# Tuning an antibody Fv against a DUF4911 protein

Our target is a bacterial DUF4911 domain-containing protein.

Here is its sequence: MKEEQAKPVEIWVLCKVEKPLIFFLRYTLESHEGLAVPTTLPGGEGLVRIYTEEGRRKELEELLEALKKEIGLDILEWGSW

And here is our starting Fv, numbered sequentially along each chain: VH: QVQLVQSGAEVKKPGSSVKVSCKASGGTFSVLPLSWVRQAPGQGLEWMGWIIPLSGGTNYAQKFQGRVIITADESSNTAYMELNSLKSEDTAVYYCAKIIFKSIKVSGSSTLVISVIWGQGTMVTVSS VL: DIVLTQTPLSLPVSLGDQASISCRSSQSVDESDGYTFFHWYLQKPGQSPKLLIYKISNRASGVPDRFSGSGSGTDFTLKISRVEAEDLGVYFCSQDNFPEGTTFGAGTKLELK

Computed backbone of the complex, before any changes:
């Protein structure tokens, strides 16, 4: 057995954004078909973990940089499986 | 600071269509909603719909469903509102408006500041 | 659909008067959901509307402290402690309910007696 699966979710990025802006962030990400899967973390602190494929990382990074400029999104941490 | 500049006034015949443009400058034009609002002469404000320019996602007021099409071209920072099957009742000033959010931190607490930037308005006159 | 009912529709005043404008929503406003907001706008003759009060009680940038907003649930009030000539115009309340949209009240014309 080689457990080299989980191909749809290879990396993630942790972001922080003001609570009312979470909806706009999620709406924007979900409109880019297949780009990313956002998950809002519990605790109401505006933390959103965004899962993507490694092959889509550059596209996600470009989108997140635009979001930093417009809505003040903070990129806290990248991670992998 | 964001500014919204709209296309010029138009005179249209009943049954025709109009397409008004709204160009943003001085900021990004991508993830926050841009609304279209109209005001008939001597009347109040009437929300028509919004678009989130980056996603292309829209929502329209029920009154305009089926007659209004709101689009955006992110590369030119321009939004458009097209209103079809014009009637004399559609004579109005048409505004675009964009909500802006800013977070301000004071002593470790953050506060959300809201502003709304309005275009100068576009008069559309529908006359037979 | 949400309806905002403003009263009065016309408010004649003298300069220096205190003014109060009411707005009632057909649906309760709960800004803690992060997607519902209640605002006040002023539209002066020949101009685009301008945000005056956001999130019920917060003055927009450059708005003098003679303006105050209050309210909760379905009932909201805008007060002007001392009316000045630059305050004349039409005041609109609004309720944003993203993603559904925005509703405006019919407006209150603040005008000289």
């Amino acid at each position: 057995m080689k457990e080299e699966q989980a191909k749809p979710v290879e990396i993630w990025v942790l972001c922080k954004v003001e609570k009312p802006l979470i909806f706009f962030l999620r709406y924007t990400l979900e409109s880019h078909e297949g780009l990313a899967v956002p998950t809002t973390l519990p605790g109401g602190e505006g933390l959103v973990r965004i899962y993507t494929e490694e092959g889509r990382r550059k596209e996600l990074e470009e989108l997140l940089e635009a979001l930093k400029k417009e809505i003040g999104l903070d990129i806290l941490e990248w991670g992998s499986w | 600071q964001v500014q919204l500049v709209q296309s010029g006034a138009e005179v249209k015949k009943p049954g025709s269509s109009v397409k008004v443009s709204c160009k943003a400058s001085g900021g990004t034009f991508s993830v926050l909603p841009l609304s279209w609002v109209r005001q008939a002469p001597g009347q109040g404000l009437e929300w028509m719909g919004w678009i989130i320019p980056l996603s292309g996602g829209t929502n329209y007021a029920q009154k305009f469903q089926g007659r209004v099409i709101i689009t955006a071209d992110e590369s030119s920072n321009t939004a458009y509102m097209e209103l079809n099957s014009l009637k004399s009742e559609d004579t109005a000033v048409y505004y675009c408006a964009k909500i802006i959010f800013k977070s301000i931190k004071v002593s470790g607490s953050s506060t959300l500041v809201i502003s709304v930037i309005w275009g100068q308005g576009t008069m559309v006159t529908v006359s037979s | 659909d949400i309806v905002l009912t403003q009263t009065p529709l016309s408010l004649p005043v003298s300069l220096g008067d205190q003014a109060s404008i009411s707005c009632r929503s057909s649906q309760s406003v709960d800004e803690s959901d992060g997607y519902t907001f209640f605002h006040w706008y002023l539209q002066k003759p020949g101009q685009s509307p301008k945000l005056l009060i956001y999130k019920i009680s917060n003055r927009a940038s450059g708005v003098p402290d003679r303006f105050s907003g209050s309210g909760s649930g379905t009932d909201f009030t805008l007060k002007i402690s001392r009316v000045e000539a630059e305050d004349l115009g039409v005041y609109f309340c609004s309720q944003d309910n993203f993603p559904e949209g925005t509703t405006f009240g019919a407006g209150t014309k603040l005008e000289l007696k």

Every structure and binding outcome we discuss is a computed prediction, with no measurement behind it.

## 1. Heavy-chain S55→E

We begin in CDR-H2, where S55 only brushes target Y27, T28 and S31. We change it to glutamate, and the binder's predicted grip loosens.

No reliable pose emerges, so we can only suspect that a longer, charged side chain fits poorly here. The starting design remains our template, the best design so far, on which the next variant is built.

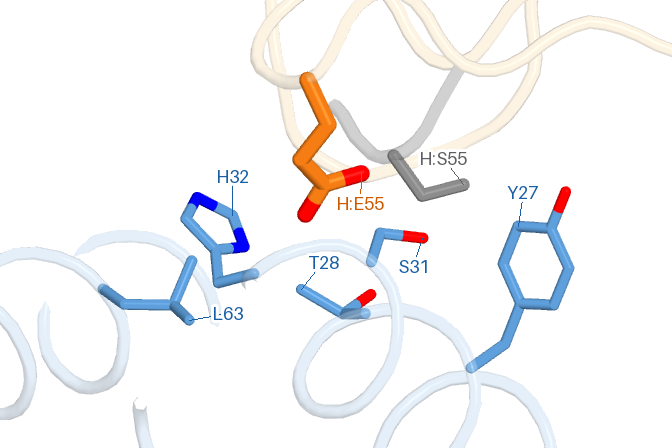
Heavy-chain S55→E, with the old side chain gray, the new one orange, and target Y27, T28, S31, H32 and L63 blue. In every panel, a dashed line is a polar contact in that particular model; the description keeps to bonds found in a majority of the models.

## 2. Light-chain F98→L

In CDR-L3, F98 rests against target F23 and F24. Compared with the template, F98→L is predicted to preserve affinity.

Leucine keeps target F24 and trades F23 for P20, while heavy-chain S30 loses its backbone hydrogen bond to target E70. Apparently this spot can manage without a ring. With nothing gained, we keep the template.

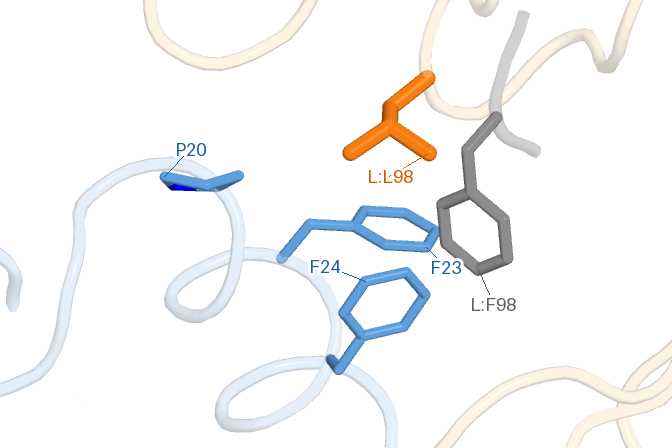
Light-chain F98→L beside target P20, F23 and F24.

## 3. Heavy-chain V31→E and L32→Y

Now take two neighbors in CDR-H1. Both contact target E70 and I71. V31 also reaches target L67 and makes a backbone hydrogen bond to E70, while L32 reaches target F24. In this double variant, the modelled hold is weaker.

The pose is uncertain, and we drop both mutations. Charge beside hydrophobic residues could be the trouble, as could tyrosine's bulk.

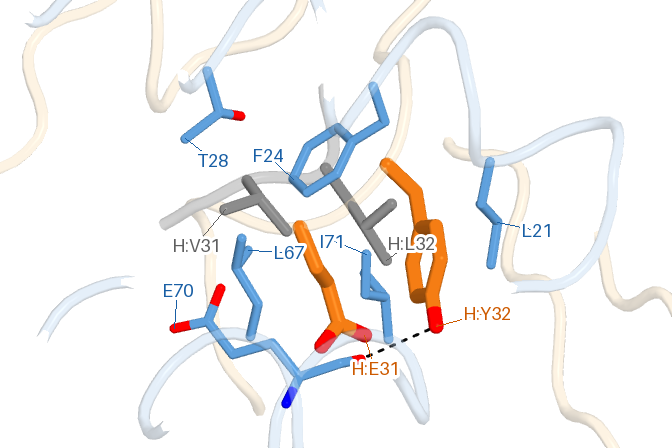
Heavy-chain V31→E and L32→Y near target F24, L67, E70 and I71.

## 4. Heavy-chain S103→T

In CDR-H3, S103 lies against target E18 and hydrogen-bonds to it. With threonine here, predicted binding holds steady.

The contact survives without the hydrogen bond. Elsewhere, heavy-chain K105 gains a salt bridge to target D74, and heavy-chain I52 leaves target F24. These changes may cancel out, and the template stands.

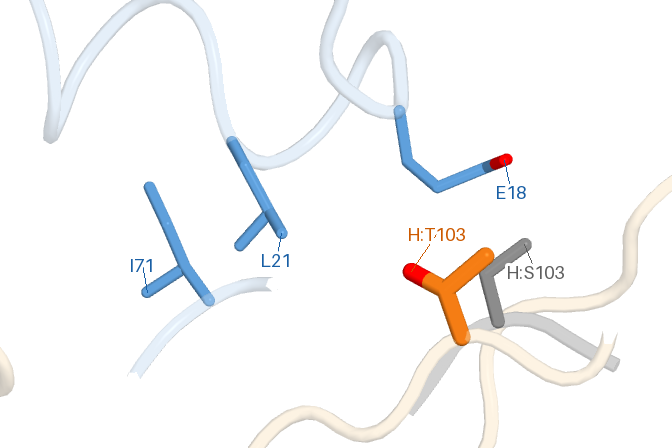
Heavy-chain S103→T with target E18, L21 and I71.

## 5. Heavy-chain P33→H

Back in CDR-H1, P33 sits on target F24. With histidine in its place, the prediction is that the binder plausibly binds about as well.

Histidine finds no lasting partner, and the pose shifts. Among other changes, heavy-chain F101 gains target F23, while heavy-chain S30 loses a hydrogen bond to target E70. It looks like an even trade, and we stay with proline.

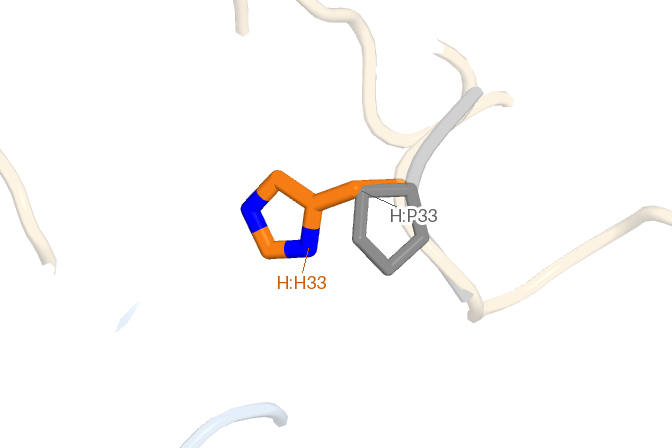
Heavy-chain P33→H, with the old binder overlaid on the new pose and no target residue near enough to draw.

## 6. Heavy-chain L32→N and S55→D

Recall that L32 contacts target F24, E70 and I71, while S55 skims target Y27, T28 and S31. We substitute asparagine and aspartate, and the computed grip slackens.

We get no dependable pose and keep neither mutation. Both variants with an acid at heavy-chain position 55 have now fared worse, although here the asparagine could also be responsible.

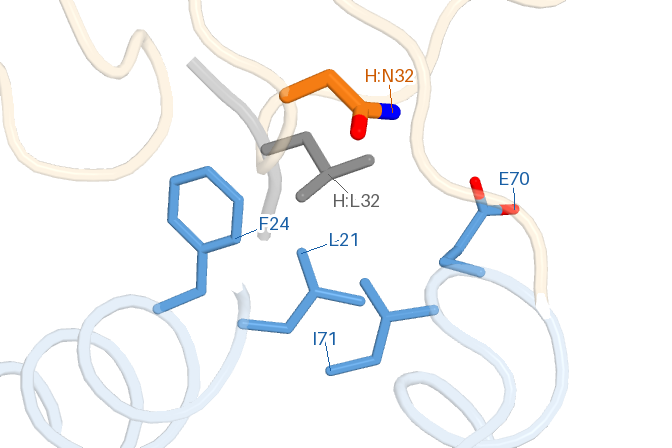
Heavy-chain L32→N with target L21, F24, E70 and I71.

## 7. Light-chain G34→Q

In CDR-L1, G34 just grazes target P20. What does a glutamine do here? Relative to the template, it is predicted to enhance affinity, so this variant becomes our template.

Glutamine itself still only grazes P20. The heavy chain, however, repacks: its V31, F101 and L112 gain target A66, I71 and L21, respectively, as some of its contacts with target F24 and P20 disappear. The benefit may be indirect, perhaps because replacing glycine restricts the loop's shape.

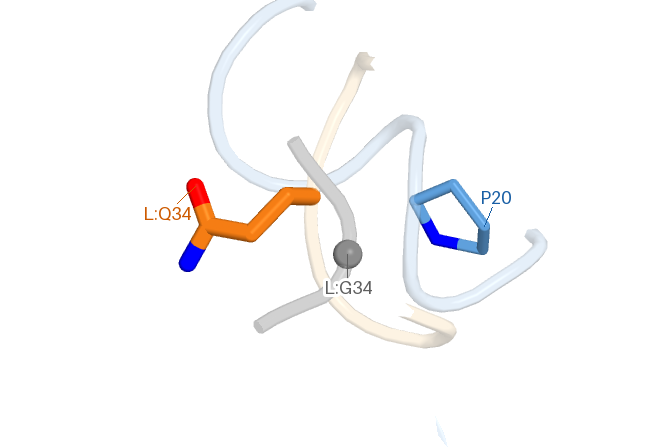
Light-chain G34→Q beside target P20.

## 8. Light-chain F98→M

In our new template, F98 meets three target rings: F23, F24 and Y27. In the methionine variant, the predicted hold is weaker, so phenylalanine stays.

Methionine keeps target F23 and F24 but misses Y27, and light-chain Y35 loses its backbone hydrogen bond to target P20 and its contact with L21. Since leucine was tolerated on the earlier template, the cost may lie in methionine's flexibility or in the changed surroundings.

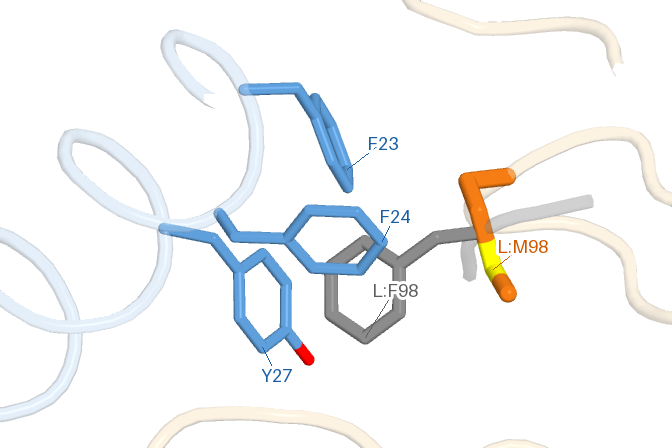
Light-chain F98→M with target F23, F24 and Y27.

## 9. Heavy-chain T28→I and light-chain Y35→R

T28, in CDR-H1, leans on target E70. Y35, in CDR-L1, contacts target L21 and F24 and shares a backbone hydrogen bond with P20. With both mutations, modelled binding weakens.

The pose moves, isoleucine has no stable contact, and arginine forms a salt bridge with target E30. That bridge seemingly cannot repay what is lost, though we cannot divide the blame between the mutations. We discard both.

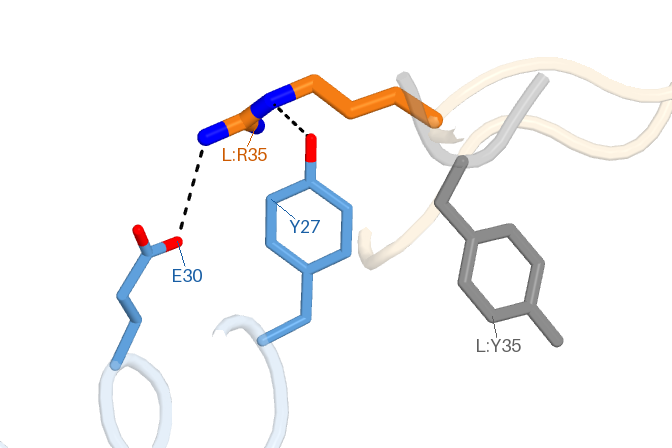
Light-chain Y35→R with target Y27 and E30, the old binder overlaid on the new pose.

## 10. Heavy-chain L32→G and I99→E

L32 touches target F24, E70 and I71, with a backbone hydrogen bond to E70. I99, in CDR-H3, has no consistent target contact. With glycine and glutamate in place, the binder plausibly binds better, according to the prediction, and both enter the template.

Glycine retains only the hydrogen bond, and glutamate scarcely reaches target E70. But look nearby: heavy-chain F29 and F101 gain backbone hydrogen bonds to target E70 and G72, respectively, although heavy-chain S30 loses a bond to E70. Perhaps the loops settle more snugly here. Neither mutation can claim the credit alone.

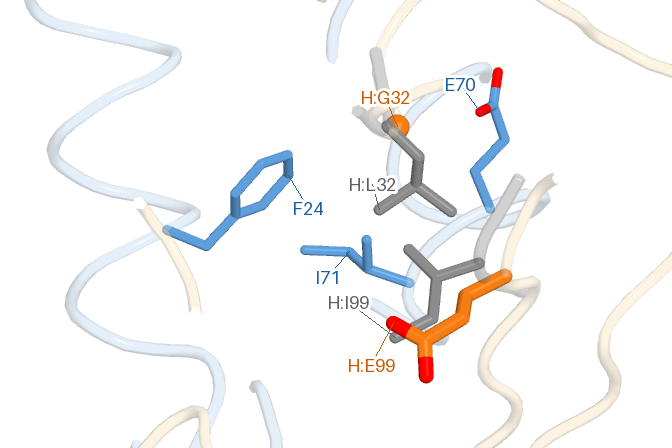
Heavy-chain L32→G and I99→E with target F24, E70 and I71.

## 11. Heavy-chain G57→E

G57, in CDR-H2, makes no sustained contact with the target. We replace it with glutamate, and the predicted grip tightens.

The new side chain lies along target Y27 and hydrogen-bonds to it. Glutamate probably suits tyrosine because its methylenes can meet the ring while its carboxylate accepts a bond from the hydroxyl. Meanwhile, heavy-chain S30 regains its bond to target E70 as heavy-chain F29 loses its own. We carry this mutation forward.

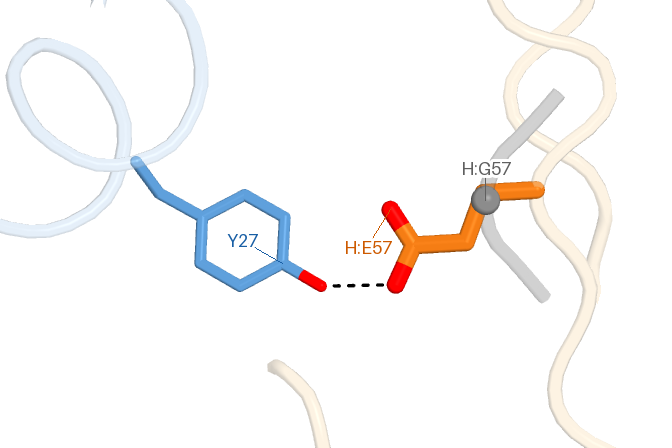
Heavy-chain G57→E beside target Y27.

## 12. Heavy-chain I100→L and light-chain F98→V

I100, in CDR-H3, lightly touches target K69 and E70, while light-chain F98 covers target F23, F24 and Y27. Against the template, this pair of mutations is predicted to reduce affinity sharply, and we leave it behind.

Leucine stays marginal, and valine reaches only target F23. Hydrogen bonds to target P20, Y27 and E70 vanish elsewhere. Valine may be too short for the aromatic patch, but the leucine could contribute too.

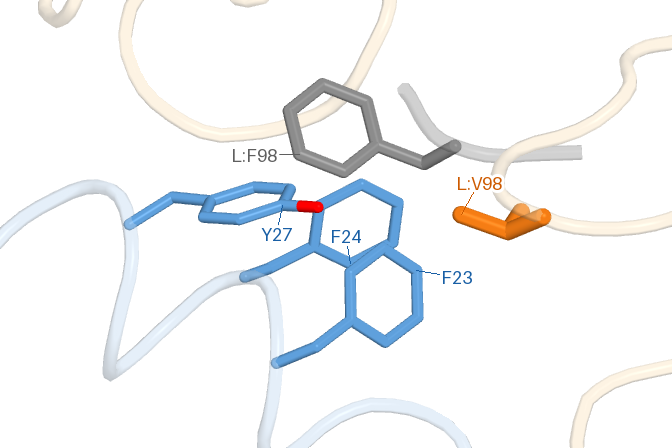
Light-chain F98→V with target F23, F24 and Y27.

## 13. Heavy-chain K98→Y

Now consider position 98 on the heavy chain, where a CDR-H3 lysine forms a salt bridge with target E70. In the tyrosine variant, the computed hold is far weaker.

There is no trustworthy pose to inspect. Tyrosine is bulky and uncharged, so losing the charge pair is a likely cause. We keep lysine.

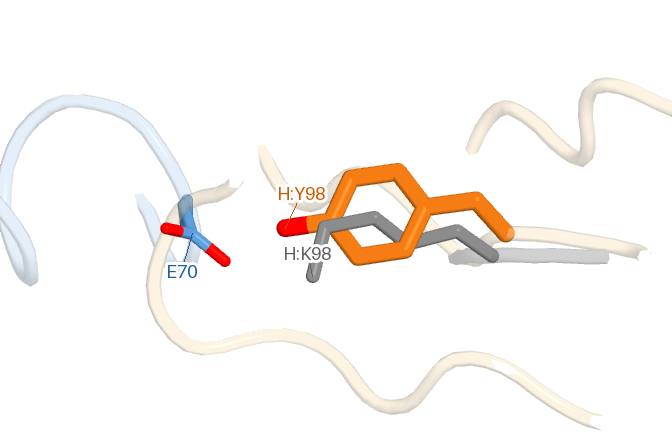
Heavy-chain K98→Y with target E70, the variant overlaid on the earlier design's pose.

## 14. Heavy-chain L112→I

Further along CDR-H3, L112 nestles against target E18 and L21. With its isomer, isoleucine, predicted binding weakens.

The contact with target E18 remains, but L21 is lost. Moving the branch closer to the backbone probably spoils the fit, even at equal size. Leucine stays.

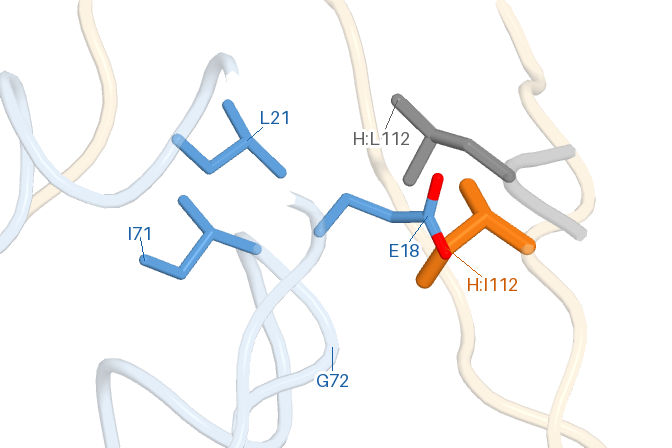
Heavy-chain L112→I with target E18, L21, I71 and G72.

## 15. Light-chain S32→A

S32, in CDR-L1, has only glancing contact with target K19 and P20. With alanine in place, the modelled binder plausibly binds much the same.

Alanine still skims target P20, which suggests that the hydroxyl contributes little. The template is unchanged.

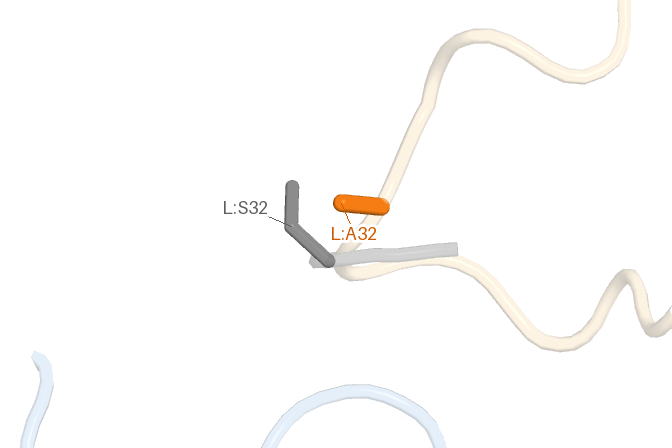
Light-chain S32→A, with no target residue close enough to show.

## 16. Heavy-chain F29→G

F29, in CDR-H1, hardly touches target E70. We cut it back to glycine, and the predicted grip loosens dramatically.

Glycine's contact is just as faint, but the pose shifts and heavy-chain S30 loses a hydrogen bond to target E70. The ring probably supports the loop from within, a job that target contacts would not reveal. We retain it.

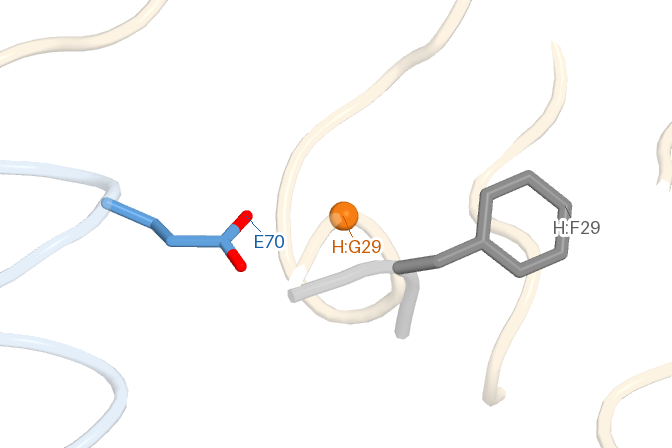
Heavy-chain F29→G with target E70, the old binder overlaid on the new pose.

## 17. Heavy-chain I100→F

We return to I100, at the fringe of target K69 and E70. With phenylalanine here, computed binding stays about level.

The ring settles against target E70, and heavy-chain F29 regains its backbone hydrogen bond to that residue. The contacts don't explain why these additions bring no benefit. We keep the template.

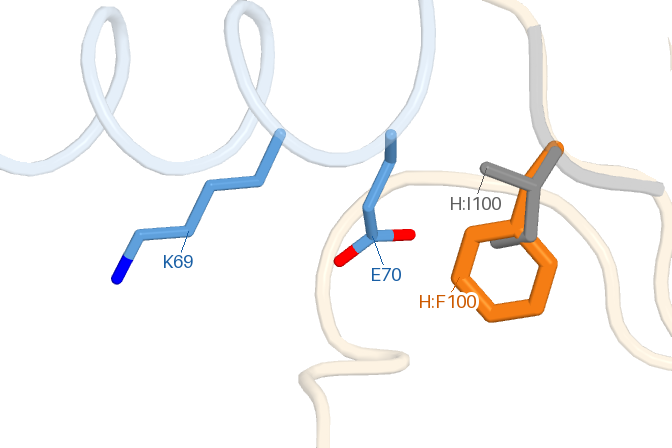
Heavy-chain I100→F with target K69 and E70.

## What this target wants from a binder

Our best design is variant 11, which carries light-chain G34→Q and heavy-chain L32→G, G57→E and I99→E. It is predicted to bind far better than the start, with a confidently modelled interface.

Here is its sequence: VH: QVQLVQSGAEVKKPGSSVKVSCKASGGTFSVGPLSWVRQAPGQGLEWMGWIIPLSGETNYAQKFQGRVIITADESSNTAYMELNSLKSEDTAVYYCAKEIFKSIKVSGSSTLVISVIWGQGTMVTVSS VL: DIVLTQTPLSLPVSLGDQASISCRSSQSVDESDQYTFFHWYLQKPGQSPKLLIYKISNRASGVPDRFSGSGSGTDFTLKISRVEAEDLGVYFCSQDNFPEGTTFGAGTKLELK

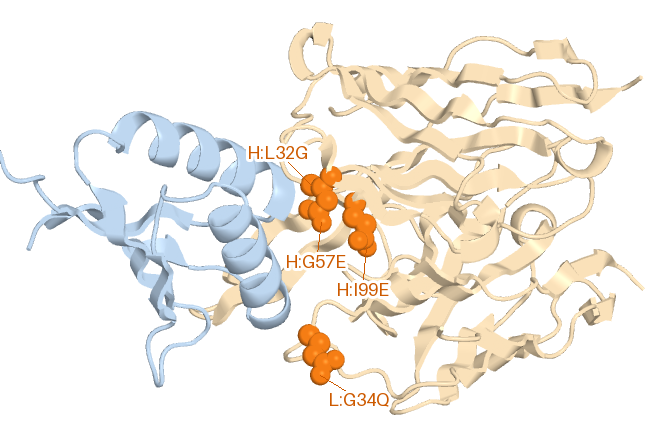
The final complex, with the target pale blue, the binder pale orange, and side chains that differ from the start as orange spheres.

So what do we take away? First, the predictions favor surrounding target E70 with partners: a positive charge at heavy-chain K98, and hydrogen bonds from heavy-chain T28, S30, V31 and G32. They favor keeping the ring of heavy-chain F29, probably to brace that loop. Glycine at heavy-chain position 32 has support only together with glutamate at 99.

Second, they favor well-fitted hydrophobic side chains over target P20, L21, F23, F24 and I71. That means the rings of light-chain Y35, F37 and F98 and heavy-chain F101, along with leucine at heavy-chain position 112. Polar partners complete the site, with heavy-chain E57 for target Y27, and heavy-chain S103 and S110 for target E18.

Finally, the predictions argue against glutamate at heavy-chain position 55, isoleucine at heavy-chain 112 and methionine at light-chain 98. Charges at heavy-chain 31 and light-chain 35 are suspect, as is valine at light-chain 98, though we see these only in paired mutations. Above all, they warn against giving up the charge of heavy-chain K98 or the ring of heavy-chain F29.